The target is a DNA-binding helix-turn-helix protein from Bifidobacteriaceae.

Target sequence: MSQIGHADIDENKIERNMFHMELIVPTSSQLGLALKNVLAKANITQDMLATKAGIPRNTLNRKINGGVFRFDELTRISKVCKTPLSKILEQAEKQAALAGKEKSQPC

Starting nanobody, numbered sequentially along the chain: EVQLVESGGGLVQAGGSLRLSCAASGSTFSDSDLGWYRQAPGKQRVVVASISSDGNIEYSNSVKGRFTISRDNAKNTVYLQMNSLKPEDTAVYYCWLDTSYGGDYWGQGTQVTVSS

Backbone model:
Amino acid sequence: MSQIGHADIDENKIERNMFHMELIVPTSSQLGLALKNVLAKANITQDMLATKAGIPRNTLNRKINGGVFRFDELTRISKVCKTPLSKILEQAEKQAALAGKEKSQPC
Amino acid sequence: EVQLVESGGGLVQAGGSLRLSCAASGSTFSDSDLGWYRQAPGKQRVVVASISSDGNIEYSNSVKGRFTISRDNAKNTVYLQMNSLKPEDTAVYYCWLDTSYGGDYWGQGTQVTVSS
Repeated sequence: MSQIGHADIDENKIERNMFHMELIVPTSSQLGLALKNVLAKANITQDMLATKAGIPRNTLNRKINGGVFRFDELTRISKVCKTPLSKILEQAEKQAALAGKEKSQPC
Repeated sequence: EVQLVESGGGLVQAGGSLRLSCAASGSTFSDSDLGWYRQAPGKQRVVVASISSDGNIEYSNSVKGRFTISRDNAKNTVYLQMNSLKPEDTAVYYCWLDTSYGGDYWGQGTQVTVSS
């Protein structure tokens, strides 16, 4: 059971520490969005990617839509799309940055 | 960890049938995607058939209508019924299991040889 009372006086310090720990780290869903963008740029369908990367189509679809990729799967995708893995990850970080901006906008 | 043990491979004449079985050890079978790959000499390992944890099935075009994948979650076993076998089906067949949390596992492979 969590304790609330005066132990929460340090909330400003906790929030400041969270700001210092604010590293933009993509989620699995944001990696999936990045991969969709990479596929569109390479003019490669998910079906073609599944065949060439050796991943069953339904498994690939699940992973692109928020599932977990293994590193070796990402390297195979990188080769099929002729896109460095670093650029794929950079796209995922851009998706994460966009989600952070939307989250900070007043509603 | 998960271990996969394949059986049912062998030599068969064209037009014949074989049934491959793959028994999995471990507690993640029912939540996993399952499949069969094959690798012909000098070629890449390719997907033959898969069945997802929610029961969605797919086949490669070269085997559709001839092969049937199924799973028995109570026995932790995936099957490949191979009918109307052709010499082009000659390959090492591999059982494959993919967990929802990033693990994948492979069987040792079983040779299927189809003579004309």

All structures and binding outcomes described here are computed predictions, not measurements.

## Candidate 1: position 58

Aspartate in place of Glu58, in the binder's CDR2, is expected to enhance affinity. The glutamate rests against target Pro56 and Arg57 and hydrogen bonds to target Asn58 and the nearby backbone. The aspartate gives up those bonds but forms a salt bridge with Arg57, while binder Ser50 and Asn56 gain hydrogen bonds to Asn58. The shorter acid may let its neighbors approach the target helix. This becomes the best design so far.

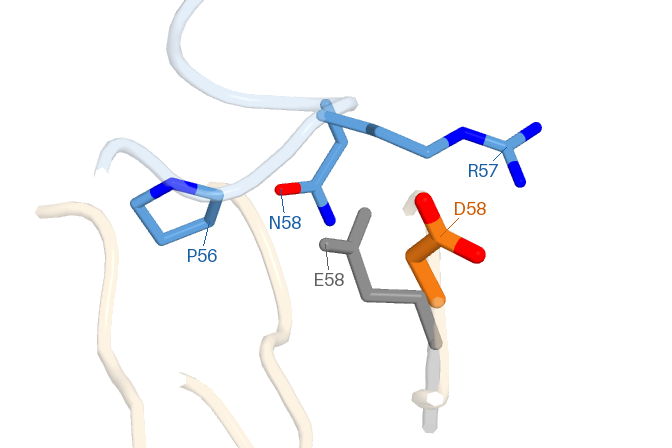
Aspartate in place of Glu58 beside target Pro56, Arg57 and Asn58, with the old side chain gray, the new one orange and target residues blue. Each close-up shows one of several predicted models, with close polar atoms joined by dashes; the text goes by what most predictions agree on, which may be fewer bonds.

## Candidate 2: positions 51 and 58

Threonine in place of Ile51 and glutamate in place of Asp58, both in CDR2, are expected to reduce affinity. Ile51 only grazes target Asn58, and threonine makes no lasting contact. The glutamate keeps the salt bridge to target Arg57 and regains its earlier hydrogen bonds, but binder Ser50 and Asn56 lose theirs. This fits a preference for the shorter acid, though Thr51 may also contribute. Neither change is kept.

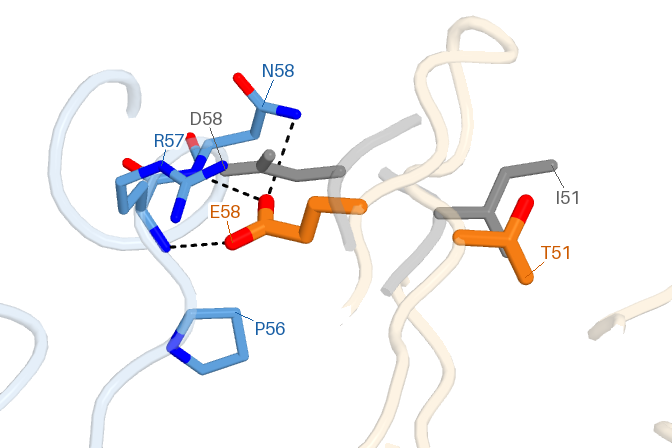
Glutamate in place of Asp58 and threonine in place of Ile51, with target Pro56, Arg57 and Asn58.

## Candidate 3: positions 33 and 104

With glutamate in place of Asp33 in CDR1 and asparagine in place of Asp104 in CDR3, predicted affinity falls sharply. Asp33 hydrogen bonds to target Thr59 and pairs with Arg62, while Asp104 pairs with target Arg70. The candidate has no reliable bound model and is set aside. Lengthening one acid could upset its geometry, and neutralizing the other removes a charge pair, but their effects cannot be separated.

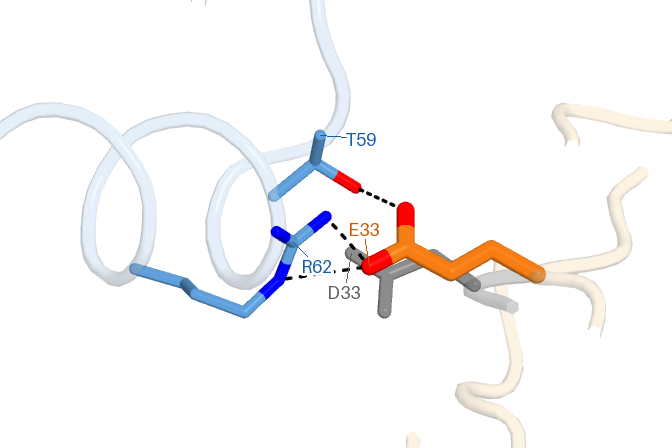
Glutamate in place of Asp33, with target Thr59 and Arg62.

## Candidate 4: position 50

Isoleucine in place of Ser50, in CDR2, is expected to reduce affinity greatly. The serine lies against target Pro56 and hydrogen bonds to target Asn58. With isoleucine, no convincing complex emerges, probably because a branched, bulkier side chain has too little room here. Serine stays.

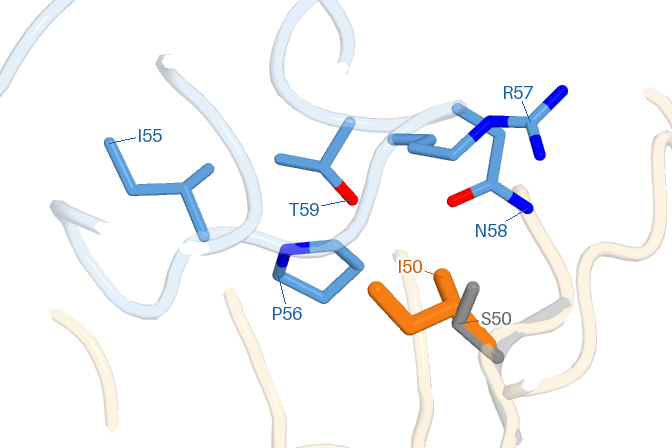
Isoleucine in place of Ser50, laid onto the earlier design's pose, with target Ile55, Pro56, Arg57, Asn58 and Thr59.

## Candidate 5: position 96

Threonine in place of Trp96, in CDR3, brings a large expected loss of affinity. The tryptophan's broad indole ring covers target Pro56 and Thr59, and proline rings are good partners for aromatic faces. Threonine is probably too small to supply that surface, and the binder's placement becomes uncertain. Tryptophan is retained.

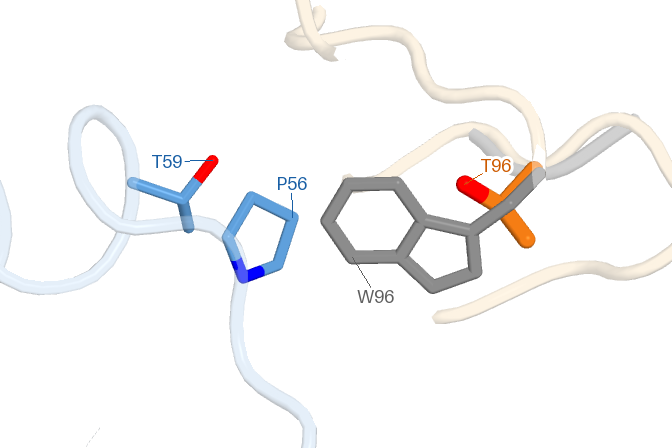
Threonine in place of Trp96, laid onto the earlier design's pose, with target Pro56 and Thr59.

## Candidate 6: position 100

Threonine in place of Ser100, in CDR3, is expected to leave affinity about the same. Serine brushes target Val68, and threonine brushes both Val68 and Arg62. An extra methyl group at the edge of the interface seems to matter little, and the change is not adopted.

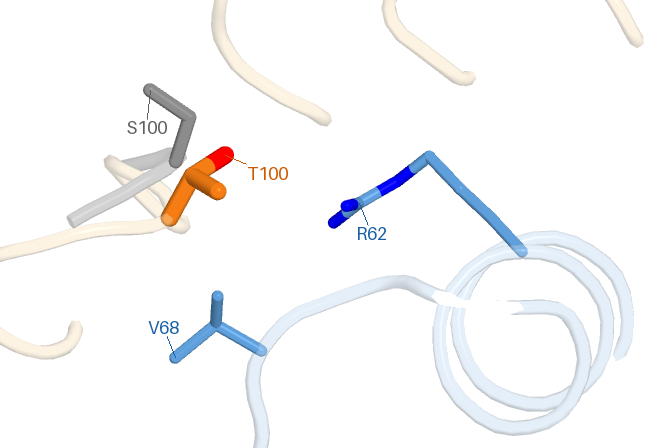
Threonine in place of Ser100, with target Arg62 and Val68.

## Candidate 7: positions 57 and 104

Together, threonine in place of Ile57 in CDR2 and glutamate in place of Asp104 in CDR3 are expected to enhance affinity. Both residues at binder position 57 touch target Asn58 only lightly. Glu104 preserves the packing and salt bridge with target Arg70, though it comes near the like charge of target Asp72. Binder Ser50 loses a backbone hydrogen bond to Asn58, and binder Asn56 no longer packs against that residue. These contacts do not explain the gain, and neither change can be credited alone. Both enter the best design so far.

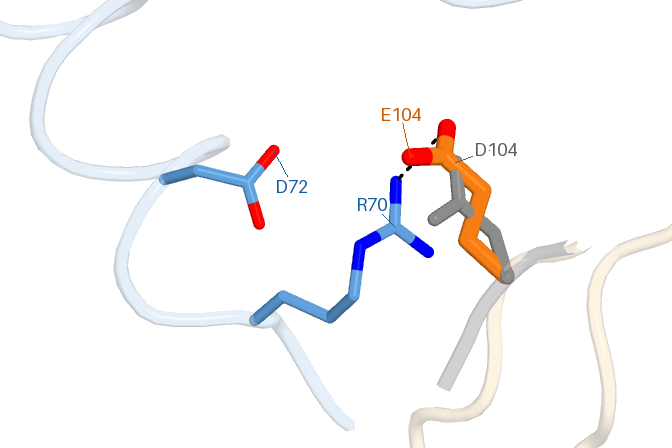
Glutamate in place of Asp104, with target Arg70 and Asp72.

## Candidate 8: position 50

Phenylalanine in place of Ser50 is expected to reduce affinity severely. The CDR2 serine still sits against target Pro56 and hydrogen bonds to target Asn58, whereas the aromatic candidate finds no dependable binding arrangement. As with isoleucine, crowding is the likely cause, and the change is dropped.

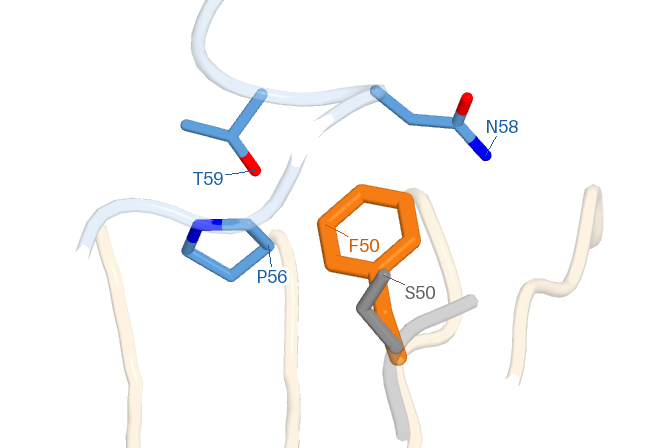
Phenylalanine in place of Ser50, with target Pro56, Asn58 and Thr59.

## Candidate 9: positions 56 and 58

Histidine in place of Asn56 and glutamine in place of Asp58, both in CDR2, lower expected affinity by a wide margin. Binder Asn56 makes a backbone hydrogen bond to target Asn58, and Asp58 pairs with target Arg57. Glutamine is longer and uncharged, and histidine introduces a ring close to the target helix. Either could account for the lack of a credible complex, and neither is carried forward.

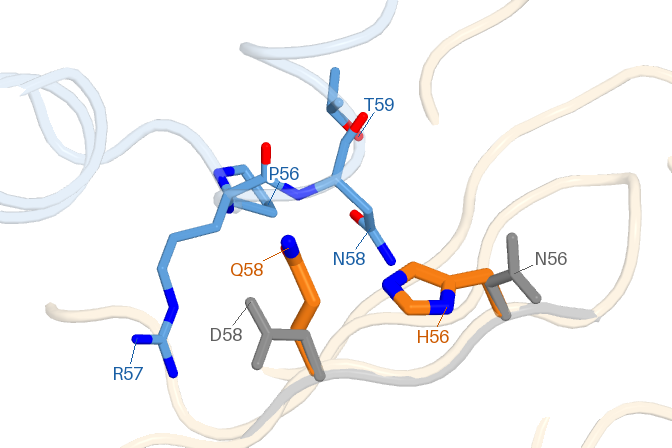
Glutamine in place of Asp58 and histidine in place of Asn56, laid onto the earlier design's pose, with target Pro56, Arg57, Asn58 and Thr59.

## Candidate 10: position 58

For tyrosine in place of Asp58, the expectation is reduced affinity. The ring lies against target Arg57 and Asn58, but the aspartate's salt bridge to Arg57 is gone. Aromatic packing appears to be a poor substitute for a compact acid in this part of CDR2, so aspartate remains.

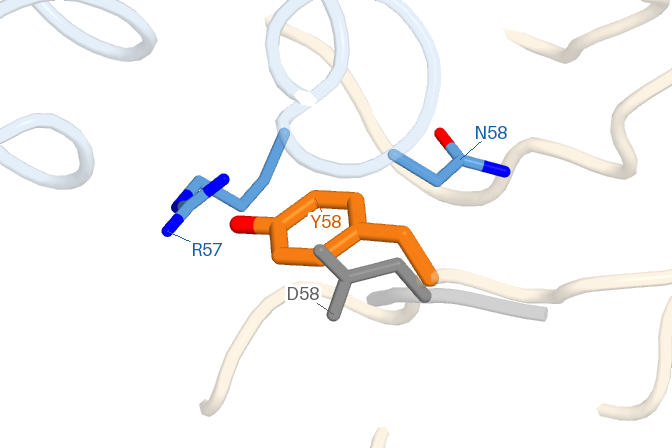
Tyrosine in place of Asp58, with target Arg57 and Asn58.

## Candidate 11: position 96

Tyrosine in place of Trp96 is expected to reduce affinity substantially. The tryptophan's contact with target Pro56 and Thr59 disappears, and tyrosine only skims target Arg70 and Glu73. Being aromatic is apparently not enough at this CDR3 position, where the size and shape of the indole seem to matter. The change is discarded.

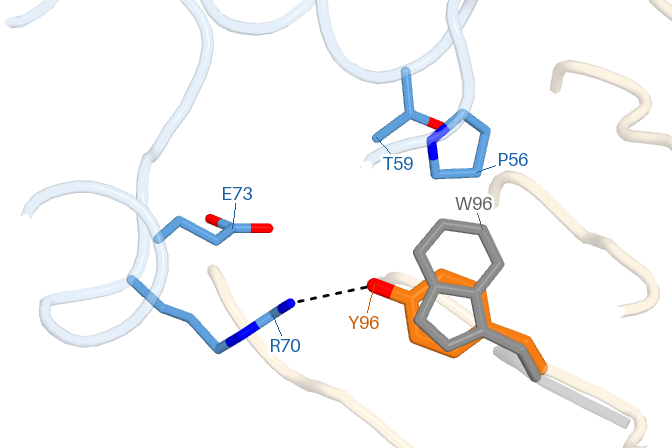
Tyrosine in place of Trp96, with target Pro56, Thr59, Arg70 and Glu73.

## Candidate 12: positions 58 and 102

Arginine in place of Asp58 in CDR2, combined with phenylalanine in place of Gly102 in CDR3, causes a steep drop in predicted affinity. No trustworthy bound structure results. Arginine would set a positive charge beside target Arg57, the aspartate's former partner. Phenylalanine adds bulk where glycine just reaches target Val68 and Arg70. Repulsion and crowding are both plausible, and both changes are left behind.

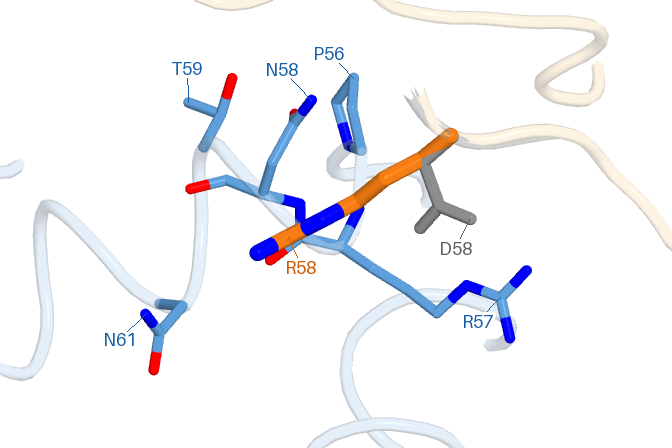
Arginine in place of Asp58, laid onto the earlier design's pose, with target Pro56, Arg57, Asn58, Thr59 and Asn61.

## Candidate 13: positions 50 and 101

Glycine in place of Ser50 in CDR2 and serine in place of Tyr101 in CDR3 are expected to enhance affinity. Glycine gives up the serine's hydrogen bond to target Asn58 and retains only a light touch on target Pro56. Position 101 grazes target Val68 before and after.

Nearby, binder Val47 now meets target Ile55, and binder Thr57 gains a backbone hydrogen bond to Asn58. Binder Asp58 settles against Pro56 while losing its salt bridge to target Arg57. Removing the side chain at position 50 may let the surfaces fit more closely, consistent with the results for isoleucine and phenylalanine, although Ser101 may share the credit. This is now the best design so far.

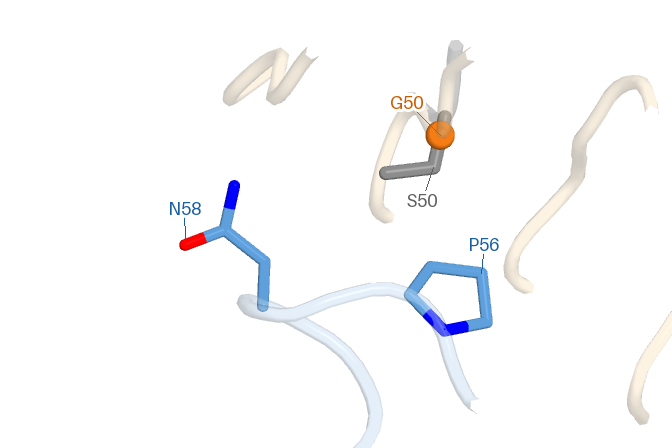
Glycine in place of Ser50, with target Pro56 and Asn58.

## Candidate 14: positions 56 and 96

With histidine in place of Asn56 in CDR2 and leucine in place of Trp96 in CDR3, affinity is expected to be much lower. Binder Asn56 has only marginal contact with target Asn58 by now, while Trp96 still covers target Pro56 and Thr59. The candidate cannot be placed on the target with confidence. Losing the indole could suffice, given the other changes at position 96, but histidine is never tested alone. Neither is kept.

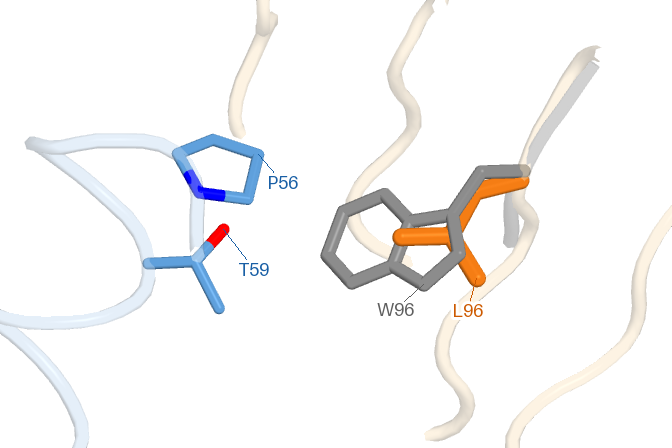
Leucine in place of Trp96, laid onto the earlier design's pose, with target Pro56 and Thr59.

## Candidate 15: positions 57 and 102

Tryptophan in place of Thr57 in CDR2 and serine in place of Gly102 in CDR3 are expected to reduce affinity greatly. The threonine's backbone hydrogen bond to target Asn58 gives way to a glancing contact, and position 102 loses its light touch on target Val68 and Arg70. Binder Asp58 recovers its salt bridge to target Arg57, but loses contact with Pro56 and its hydrogen bonds to the backbone of Arg57 and Asn58. Binder Asp33 gains packing against target Thr59. The close fit of CDR2 seems to be worth more than these gains, though either change could have disturbed it. The best design so far stands.

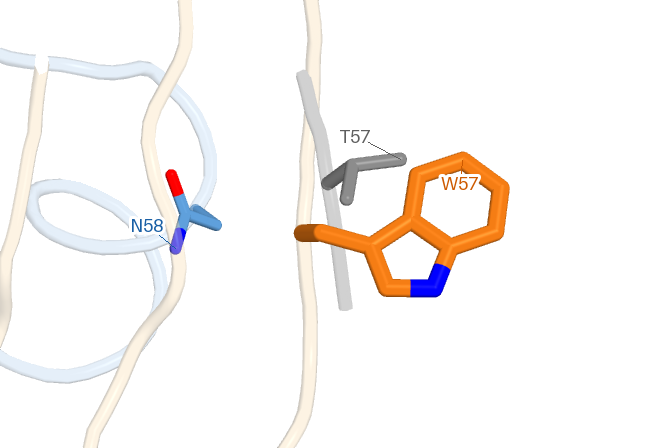
Tryptophan in place of Thr57, with target Asn58.

## Candidate 16: position 101

Arginine in place of Ser101 makes no appreciable difference to expected affinity. Like serine and tyrosine before it, arginine makes only faint contact with target Val68, suggesting that this CDR3 side chain lies largely outside the interface. Serine is retained.

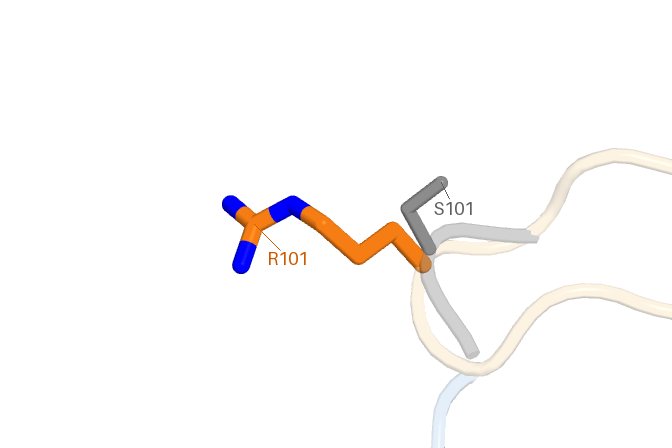
Arginine in place of Ser101, with no target residue close enough to be drawn.

## What the target favors

Candidate 13 is the best design overall, carrying Gly50, Thr57, Asp58, Ser101 and Glu104. Its interface is modelled with confidence, and its expected affinity is far higher than that of the starting nanobody.

Final sequence: EVQLVESGGGLVQAGGSLRLSCAASGSTFSDSDLGWYRQAPGKQRVVVAGISSDGNTDYSNSVKGRFTISRDNAKNTVYLQMNSLKPEDTAVYYCWLDTSSGGEYWGQGTQVTVSS

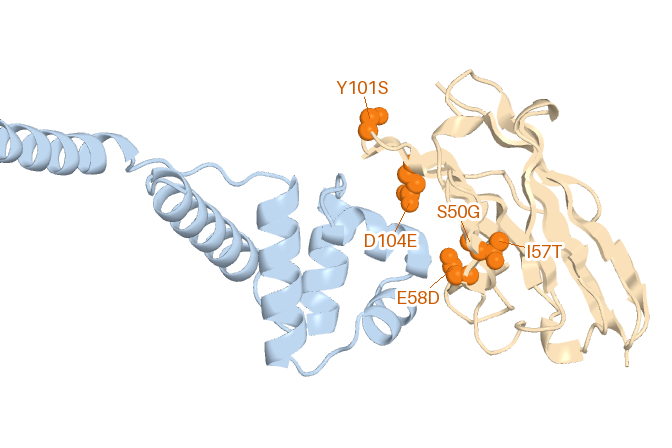
The whole final complex, with the target pale blue, the binder pale orange and side chains that differ from the start as orange spheres.

The predictions favor a close fit around target Pro56 and the helix that follows it. Binder Trp96 covers Pro56 and Thr59, and no replacement tried preserves predicted affinity. Framework residues Tyr37 and Val47, never varied, lie against the target loop from Gly54 to Pro56, with Tyr37 hydrogen bonding to the Gly54 backbone.

In CDR2, the predictions favor glycine or serine at position 50 and aspartate at position 58. In the final model, that aspartate hydrogen bonds to target Asn58 and the adjacent backbone, with no salt bridge to Arg57, so its short reach and hydrogen bonding may count for more than the charge pair. Binder Thr57 adds a backbone hydrogen bond to Asn58.

Acidic binder residues meet the target's basic patch: Asp33 pairs with Arg62, Asp98 with Arg62, Lys63 and Arg70, and Glu104 with Arg70. Target Asp72 and Glu73 lie close by, so further negative charge may not help. Binder positions 100 and 101 appear tolerant.

The predictions argue most clearly against bulk at position 50, a longer or aromatic side chain at 58 and loss of tryptophan at 96. Histidine at 56, arginine at 58, tryptophan at 57, side chains at 102, glutamate at 33 and a neutral residue at 104 also call for caution, though each appears only alongside another change.